Scientist: The target is an anti-sigma factor antagonist from an Aeromonadales bacterium, and the starting design is a 78-residue minibinder.

Target sequence: MGISVNISGDKKTATIKVNGRFDFSLHNEFRKSYKDVDMTSGQYLVDLSGTDYLDSSALGMLLLLKEQADSQSCSVKLTGFTDEIKEILVIASFDKIFTLG

Starting design: SKERREELKEEIEAQKEFVERLEKSERFKSNPRLAKLLRKIRKLVDEALEIAEDDDDDEEELEKYIKEIDSLIKELLQ

Here is the predicted structure of the unmutated complex.
Amino acid sequence: MGISVNISGDKKTATIKVNGRFDFSLHNEFRKSYKDVDMTSGQYLVDLSGTDYLDSSALGMLLLLKEQADSQSCSVKLTGFTDEIKEILVIASFDKIFTLG
Amino acid sequence: SKERREELKEEIEAQKEFVERLEKSERFKSNPRLAKLLRKIRKLVDEALEIAEDDDDDEEELEKYIKEIDSLIKELLQ
Repeated sequence: MGISVNISGDKKTATIKVNGRFDFSLHNEFRKSYKDVDMTSGQYLVDLSGTDYLDSSALGMLLLLKEQADSQSCSVKLTGFTDEIKEILVIASFDKIFTLG
Repeated sequence: SKERREELKEEIEAQKEFVERLEKSERFKSNPRLAKLLRKIRKLVDEALEIAEDDDDDEEELEKYIKEIDSLIKELLQ
């Protein structure tokens, strides 16, 4: 359970996979997964296929990742989410600032 | 501790980011009940951040704010 991160060999994709509940207990790990990533004009890929739960702090942390990605001219794609999580993301208009895949 | 308090402040800042996103959503702006609930949530976020900026060690109080804010957001999204 937890967060894993993989940076592609060309340093254009940072994949952050969330396993288990995406809640308060993971917020420090999530921030650490991208905080020191030195990437320009790339993509953060957040793989939510290992979780079926997120809370309000997790949703906020995704927005904070987006702020860093924007400063790096990087995009953020969210993938692997359940239908229930997708509904929450759409209600919050995350489809307007993230790529939902 | 100062490290723990800073971590709690960061979580409230994350909740704030999400609340600010919701405040921009037409769904919540156009529905008076949802807008009123969202204003209540924003007030709690602001109060919690003021507490976190103090030199007091209010970790337990901040944790209660975080839980209440999360509970109200879940109510808002249902």

How does the binder sit?

Colleague: Every structure and outcome here is a model prediction, so experiments might show otherwise. Helix 1 supplies most of the interface. Its Glu11 hydrogen-bonds to target Ser57, Ala14 rests against target Gly60, Glu17 lies on target Leu64, and Phe18 meets target Leu59, Leu63, Ala92 and Phe94. Helix 2 reaches target Ile91. From helix 4, Asp70 and Lys74 hydrogen-bond to target Ser56 and Tyr53, respectively.

Scientist: Taking that design as the reference, is the helix 1 swap Glu17→Lys deleterious to binding?

Colleague: No, it is predicted to be highly advantageous. The glutamate sits near a like charge, target Glu67. Lysine forms a salt bridge with that residue and lies along target Leu63 and Leu64. Turning repulsion into attraction probably explains the gain. This becomes the reference.

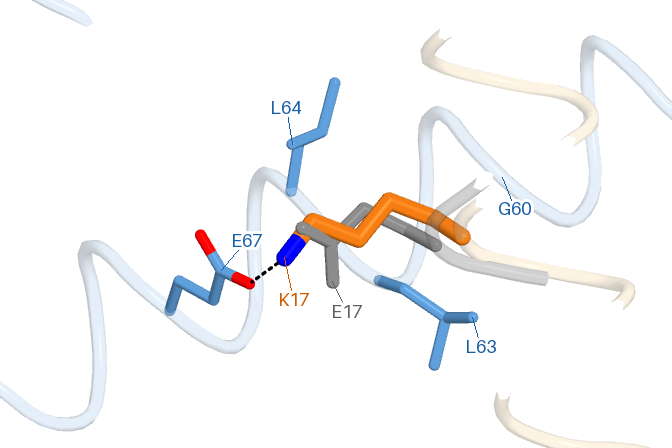
Glu17→Lys near target Leu63, Leu64 and Glu67, with the old side chain gray, the new one orange and target residues blue. Each close-up shows one of several predicted models, with close polar atoms joined by dashes; only those that persist from model to model count as bonds in the text.

Scientist: Is Glu7→Lys + Glu11→Gln + Leu77→Lys tolerated without loss of affinity?

Colleague: No, predicted affinity falls sharply, so the reference stays. In helix 1, position 7 only grazes the target either way, while Gln11 keeps target Phe24 but loses the hydrogen bond to target Ser57. In helix 4, Lys77 puts a charge near target Ile88. This trial cannot separate their effects.

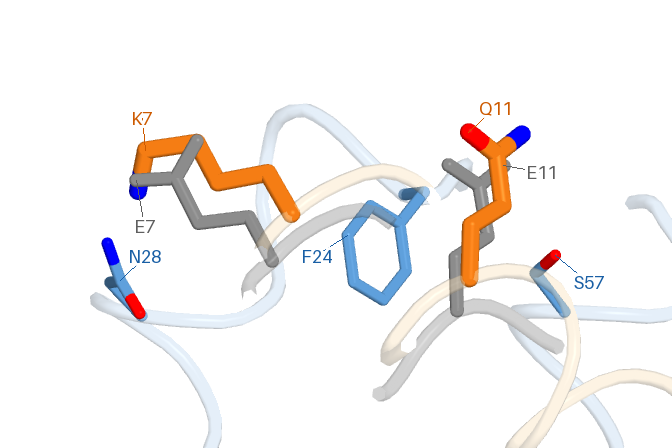
Glu11→Gln and Glu7→Lys with target Phe24, Asn28 and Ser57.

Scientist: Does Glu7→Leu + Glu10→Asp + Leu22→Ala, all in helix 1, make the association less stable?

Colleague: Yes, much less stable in the prediction, and the swaps are dropped. Leu7 gains contact with target His27, Asn28 and Arg31, and Asp10 forms a salt bridge with that arginine. But Ala22 no longer reaches target Ala92, binder Gln15 loses its hydrogen bond to target Ser56, and binder Lys17 leaves target Leu64. The new contacts may come at the expense of the original fit.

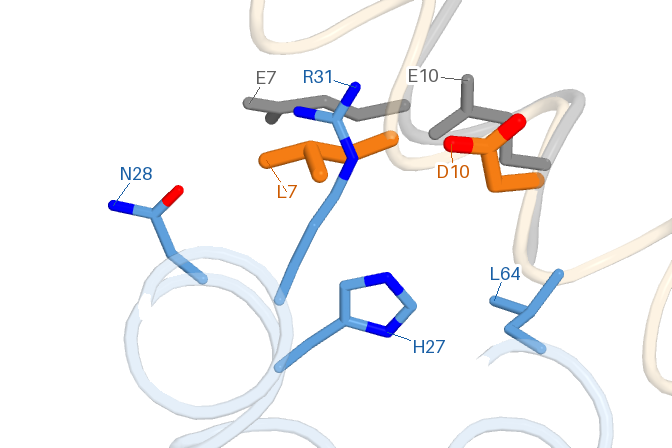
Glu10→Asp and Glu7→Leu with target His27, Asn28, Arg31 and Leu64, the old binder laid onto the new pose.

Scientist: Is it correct to say that Phe28→Arg, in helix 2, outperforms the reference?

Colleague: Incorrect; it is predicted to underperform badly, and is not kept. Phenylalanine only brushes target Ile91, and arginine makes no lasting contact. So small a change hardly explains the result. Perhaps the ring supports the binder's own fold.

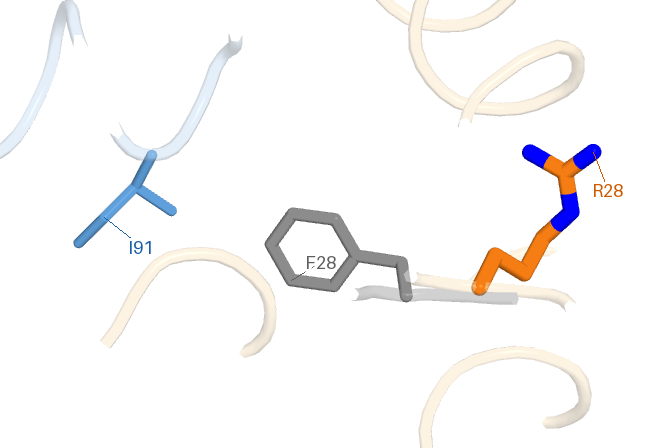
Phe28→Arg beside target Ile91.

Scientist: Assuming the variant with Leu77→Lys alone were built, would it beat the reference?

Colleague: Probably not; it is expected to fall far short, so the reference holds. Lysine actually makes fuller contact with target Ile88 and Ile91 than leucine does, but burying a charge against nonpolar side chains is likely costly. This swap could by itself account for the loss in the earlier combination containing it.

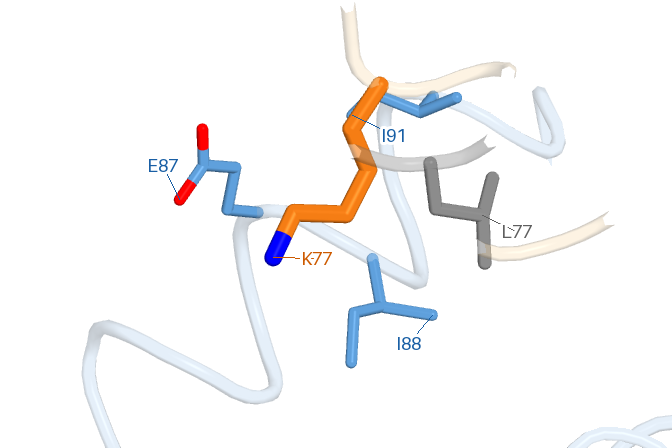
Leu77→Lys with target Glu87, Ile88 and Ile91.

Scientist: Is Glu10→Leu + Arg21→Gln + Leu22→Asp, in helix 1, deleterious to binding?

Colleague: Yes, it is predicted to be deleterious, and is set aside. Leu10 has a looser hold on target His27. Gln21 keeps target Leu63 and Ile97 but lacks the arginine's hydrogen bond to the backbone of target Ser93. Asp22 scarcely reaches target Ala92, a poor partner for a charge. Any of these may contribute.

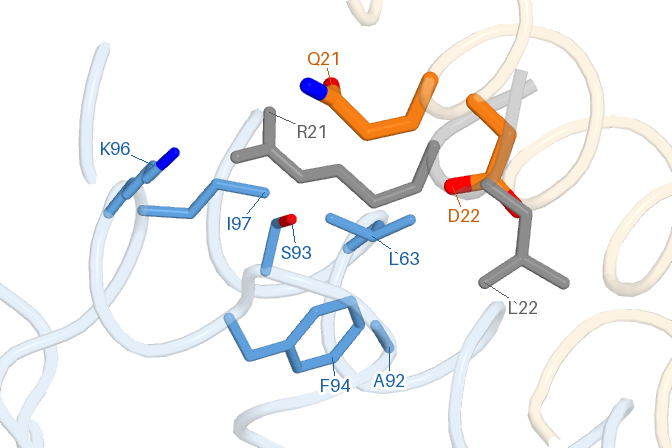
Arg21→Gln and Leu22→Asp with target Leu63, Ala92, Ser93 and Ile97.

Scientist: Is Glu10→Asp + Glu11→Gln + Arg21→Leu tolerated without loss of affinity?

Colleague: No, predicted affinity is lost, and the reference stands. Asp10 gains the salt bridge to target Arg31, and Leu21 lies against target Leu63, Phe94 and Ile97. However, the hydrogen bonds from position 11 to target Ser57 and from position 21 to the target backbone both vanish, and binder Leu22 leaves target Ala92. Those losses plausibly outweigh the additions.

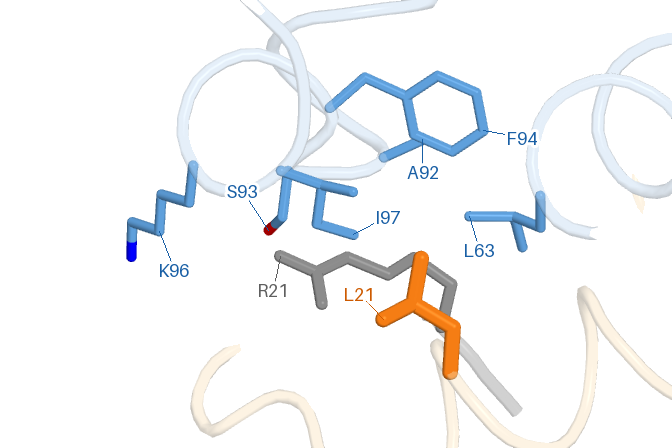
Arg21→Leu with target Leu63, Ser93, Phe94 and Ile97.

Scientist: Does Ile73→Phe, in helix 4, make the association less stable?

Colleague: Yes, the modelled association becomes far less stable, so isoleucine stays. Both side chains rest on target Ser56, and the contacts offer no explanation. The rigid ring may be too bulky for this spot.

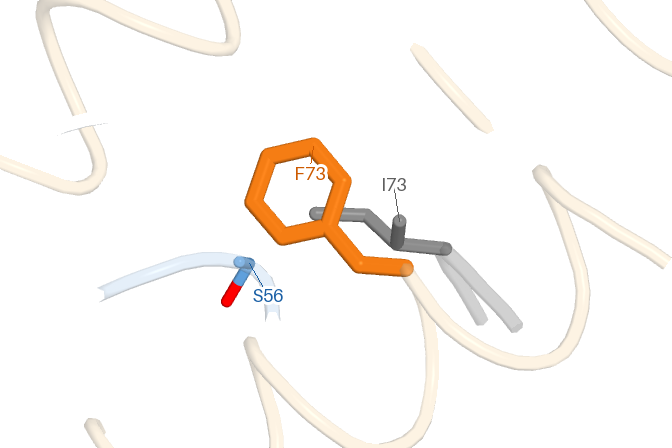
Ile73→Phe against target Ser56.

Scientist: Is it correct to say that Ala14→Gln, in helix 1, outperforms the reference?

Colleague: Incorrect; it underperforms in the prediction and is discarded. Alanine sits against target Ser57 and Gly60, whereas glutamine keeps Ser57 and trades Gly60 for target Phe24. Its amide finds no hydrogen bond across the interface, which may make it a poor match for this largely nonpolar patch.

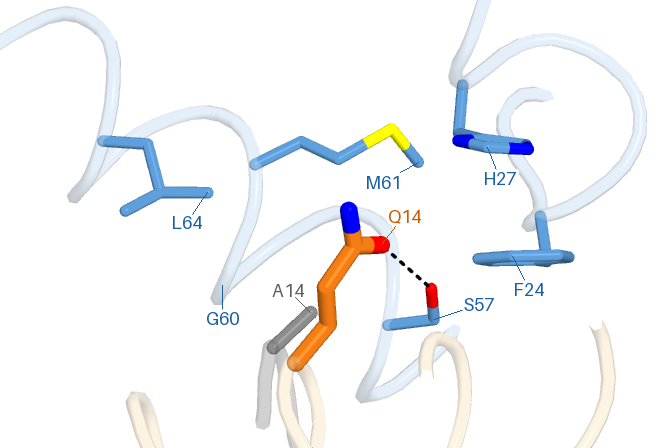
Ala14→Gln with target Phe24, Ser57 and Gly60.

Scientist: Assuming the Phe18→Met variant were built, would it beat the reference?

Colleague: Probably not; they are predicted to be even, so the reference is unchanged. Methionine keeps target Leu59 and Phe94 from this helix 1 position but gives up target Ala92, which binder Leu77 now touches. A flexible hydrophobic chain apparently serves as well as the ring.

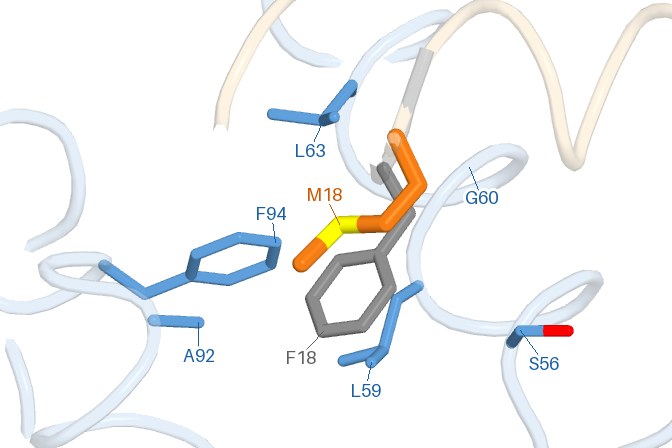
Phe18→Met with target Leu59, Ala92 and Phe94.

Scientist: Is Arg21→His deleterious to binding?

Colleague: No, it is predicted to be advantageous. Histidine keeps target Leu63 and Ile97, adds target Phe94, and hydrogen-bonds to the backbone of target Ala92 instead of Ser93. Binder Ser25 now hydrogen-bonds to target Ser93, and binder Leu77 meets target Ala92. The ring seems to combine packing with a backbone bond, which neither glutamine nor leucine makes here. This is the new reference.

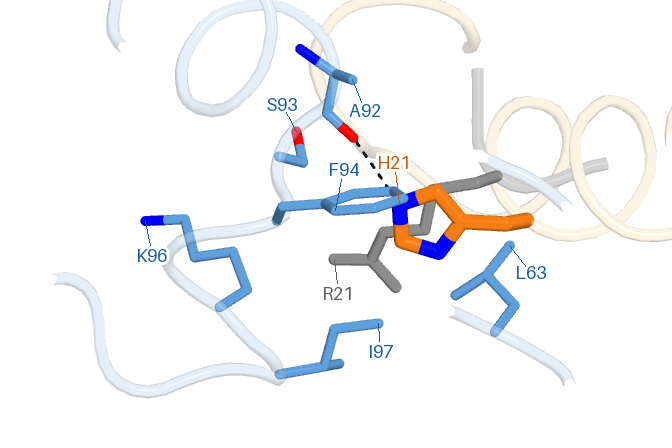
Arg21→His with target Leu63, Ala92, Ser93, Phe94 and Ile97.

Scientist: Is Ala14→Leu + Phe18→Val + Ser25→Leu tolerated without loss of affinity?

Colleague: Yes, and predicted affinity even improves. Where alanine touches only target Gly60, Leu14 also reaches target Phe24, His27, Ser57, Met61 and Leu64. One helical turn along, the smaller Val18 retains just target Leu59. In the loop after helix 1, Leu25 exchanges the serine's hydrogen bond for packing against target Ala92 and Ser93. Filling the space around position 14 is an appealing explanation, but no swap is isolated. All three enter the reference.

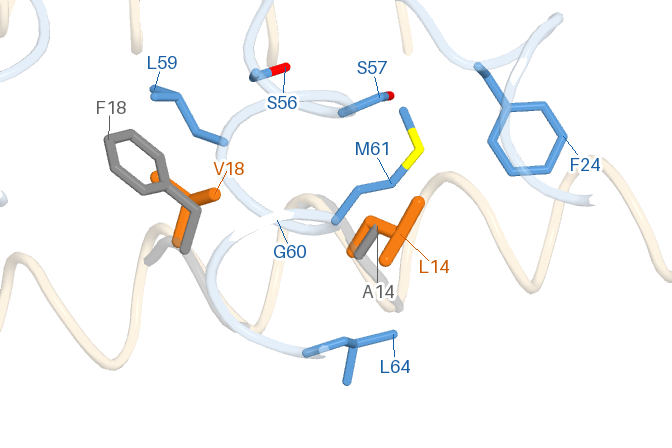
Ala14→Leu and Phe18→Val with target Phe24, Leu59, Gly60, Met61 and Leu64.

Scientist: Does Glu10→Gly + Arg27→Lys + Leu76→Ile make the association less stable?

Colleague: No, predicted stability is about the same, and the reference remains. From helix 2, Lys27 gains hydrogen bonds to target Ser93 and the backbone of target Val90 and Ile91. Meanwhile Gly10 nearly loses target Phe24, binder Leu14 leaves target His27, and binder Leu25 leaves target Ala92. Position 76, in helix 4, skims target Ile91 either way. Gains and losses may cancel.

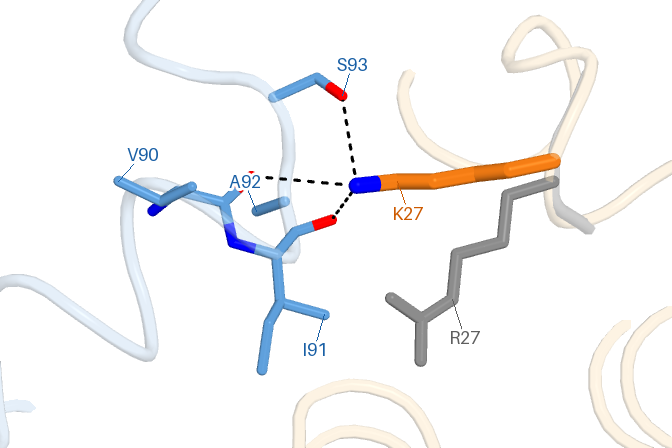
Arg27→Lys with target Val90, Ile91 and Ser93.

Scientist: Is it correct to say that Leu25→Arg outperforms the reference?

Colleague: Incorrect; predicted performance is on par, so leucine stays. Arginine keeps target Ser93 and loses target Ala92, while binder His21 regains a contact with target Ile97. This loop position evidently need not be hydrophobic.

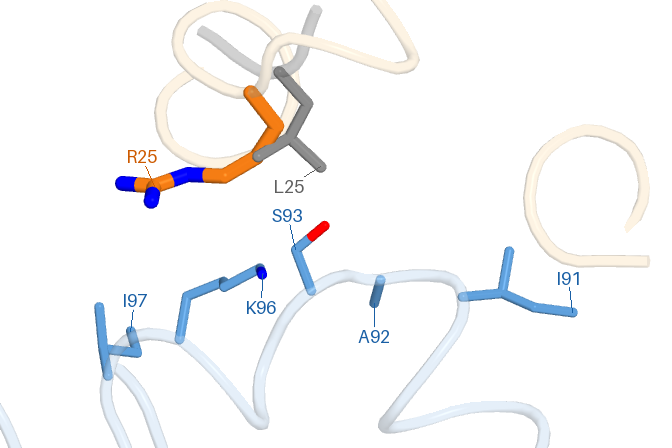
Leu25→Arg with target Ala92, Ser93 and Ile97.

Scientist: Assuming the Leu14→Trp + Asp70→His + Gln78→Ala variant were built, would it beat the reference?

Colleague: Probably not; it is predicted to fall far short, and is not carried forward. Trp14 loses target Ser57 and Gly60. His70 removes a like charge near target Asp55 and hydrogen-bonds to target Ser56 and Ser57, but the aspartate's bond to the Ser56 backbone goes, as does binder Gln15's bond to that serine. The terminal position 78 hardly meets the target either way. Crowding by the larger side chains is possible, though the cause is unresolved.

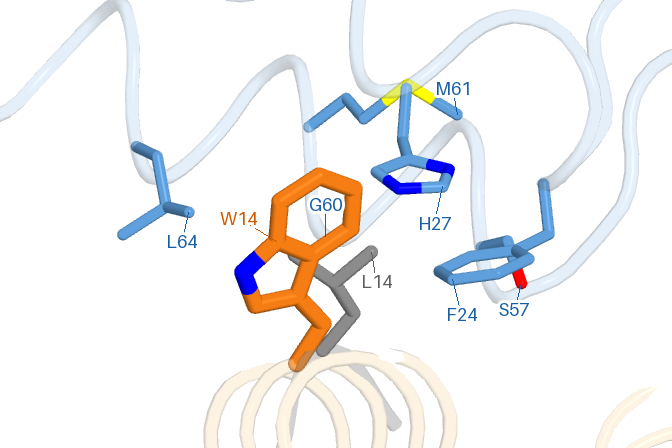
Leu14→Trp with target Phe24, His27, Ser57, Gly60, Met61 and Leu64.

Scientist: Is Leu14→Tyr deleterious to binding?

Colleague: No, it is predicted to be neutral, and leucine is retained. Tyrosine keeps all of leucine's target partners except Gly60. An aromatic ring can therefore fit here, and losing Gly60 alone seems unlikely to explain the results with glutamine or tryptophan.

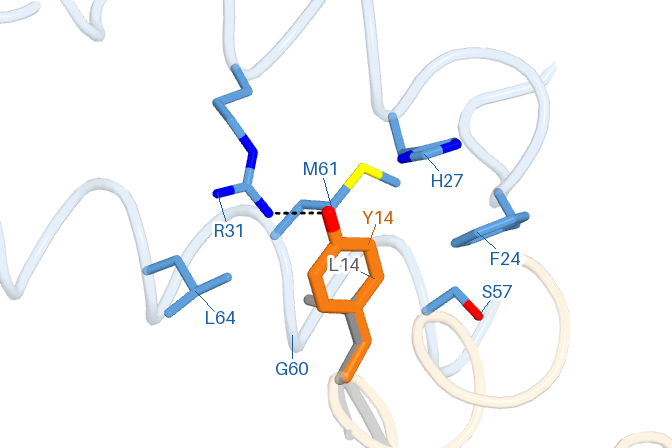
Leu14→Tyr with target Phe24, His27, Ser57, Gly60, Met61 and Leu64.

Scientist: Is Glu7→Gln tolerated without loss of affinity?

Colleague: Yes, with predicted affinity essentially unchanged, so the reference stays. Both side chains merely graze target Phe24 from early in helix 1, where the charge seems to matter little.

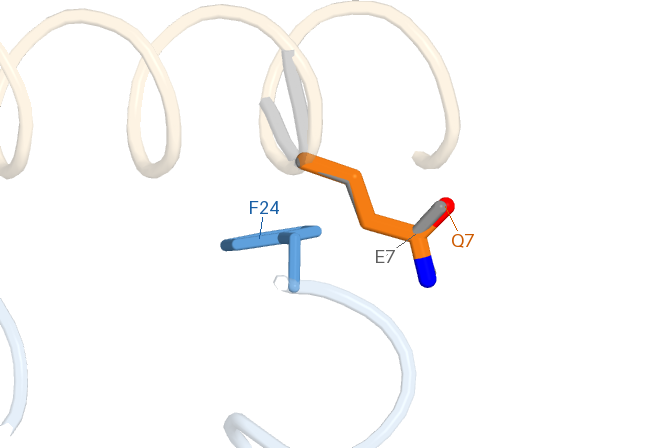
Glu7→Gln beside target Phe24.

Scientist: Which design is best overall?

Colleague: The one carrying Ala14→Leu + Glu17→Lys + Phe18→Val + Arg21→His + Ser25→Leu. It is predicted to bind far better than the start, with a confidently modelled interface.

Final design: SKERREELKEEIELQKKVVEHLEKLERFKSNPRLAKLLRKIRKLVDEALEIAEDDDDDEEELEKYIKEIDSLIKELLQ

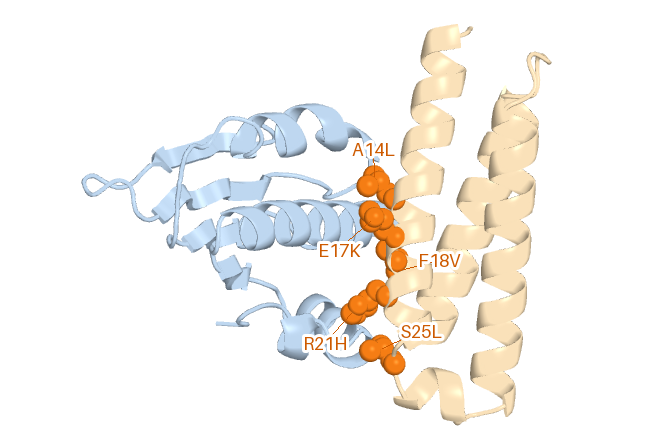
The whole final complex, with the target pale blue, the binder pale orange and side chains that differ from the start as orange spheres.

Scientist: What does this target want from a binder?

Colleague: Along binder helix 1, the predictions favor a positive charge at 17 facing target Glu67, and histidine at 21, packing on target Leu63 and Phe94 while hydrogen-bonding to the target backbone. Leucine or tyrosine at 14 covers the patch around target Phe24, Met61 and Leu64. Position 18 accepts several hydrophobic side chains against target Leu59, while positions 7 and 25 allow some variation.

The best design also keeps hydrogen bonds from Glu11, Gln15 and Asp70 to target Ser56 and Ser57, and Leu22 against target Ala92. These look worth preserving, although they are disturbed only in combined swaps.

The predictions favor retaining binder Phe28, Ile73 and Leu77, modest as their target contacts are. They argue against acid at 17, glutamine at 14, arginine at 28, phenylalanine at 73, and lysine at 77 beside the target's isoleucines.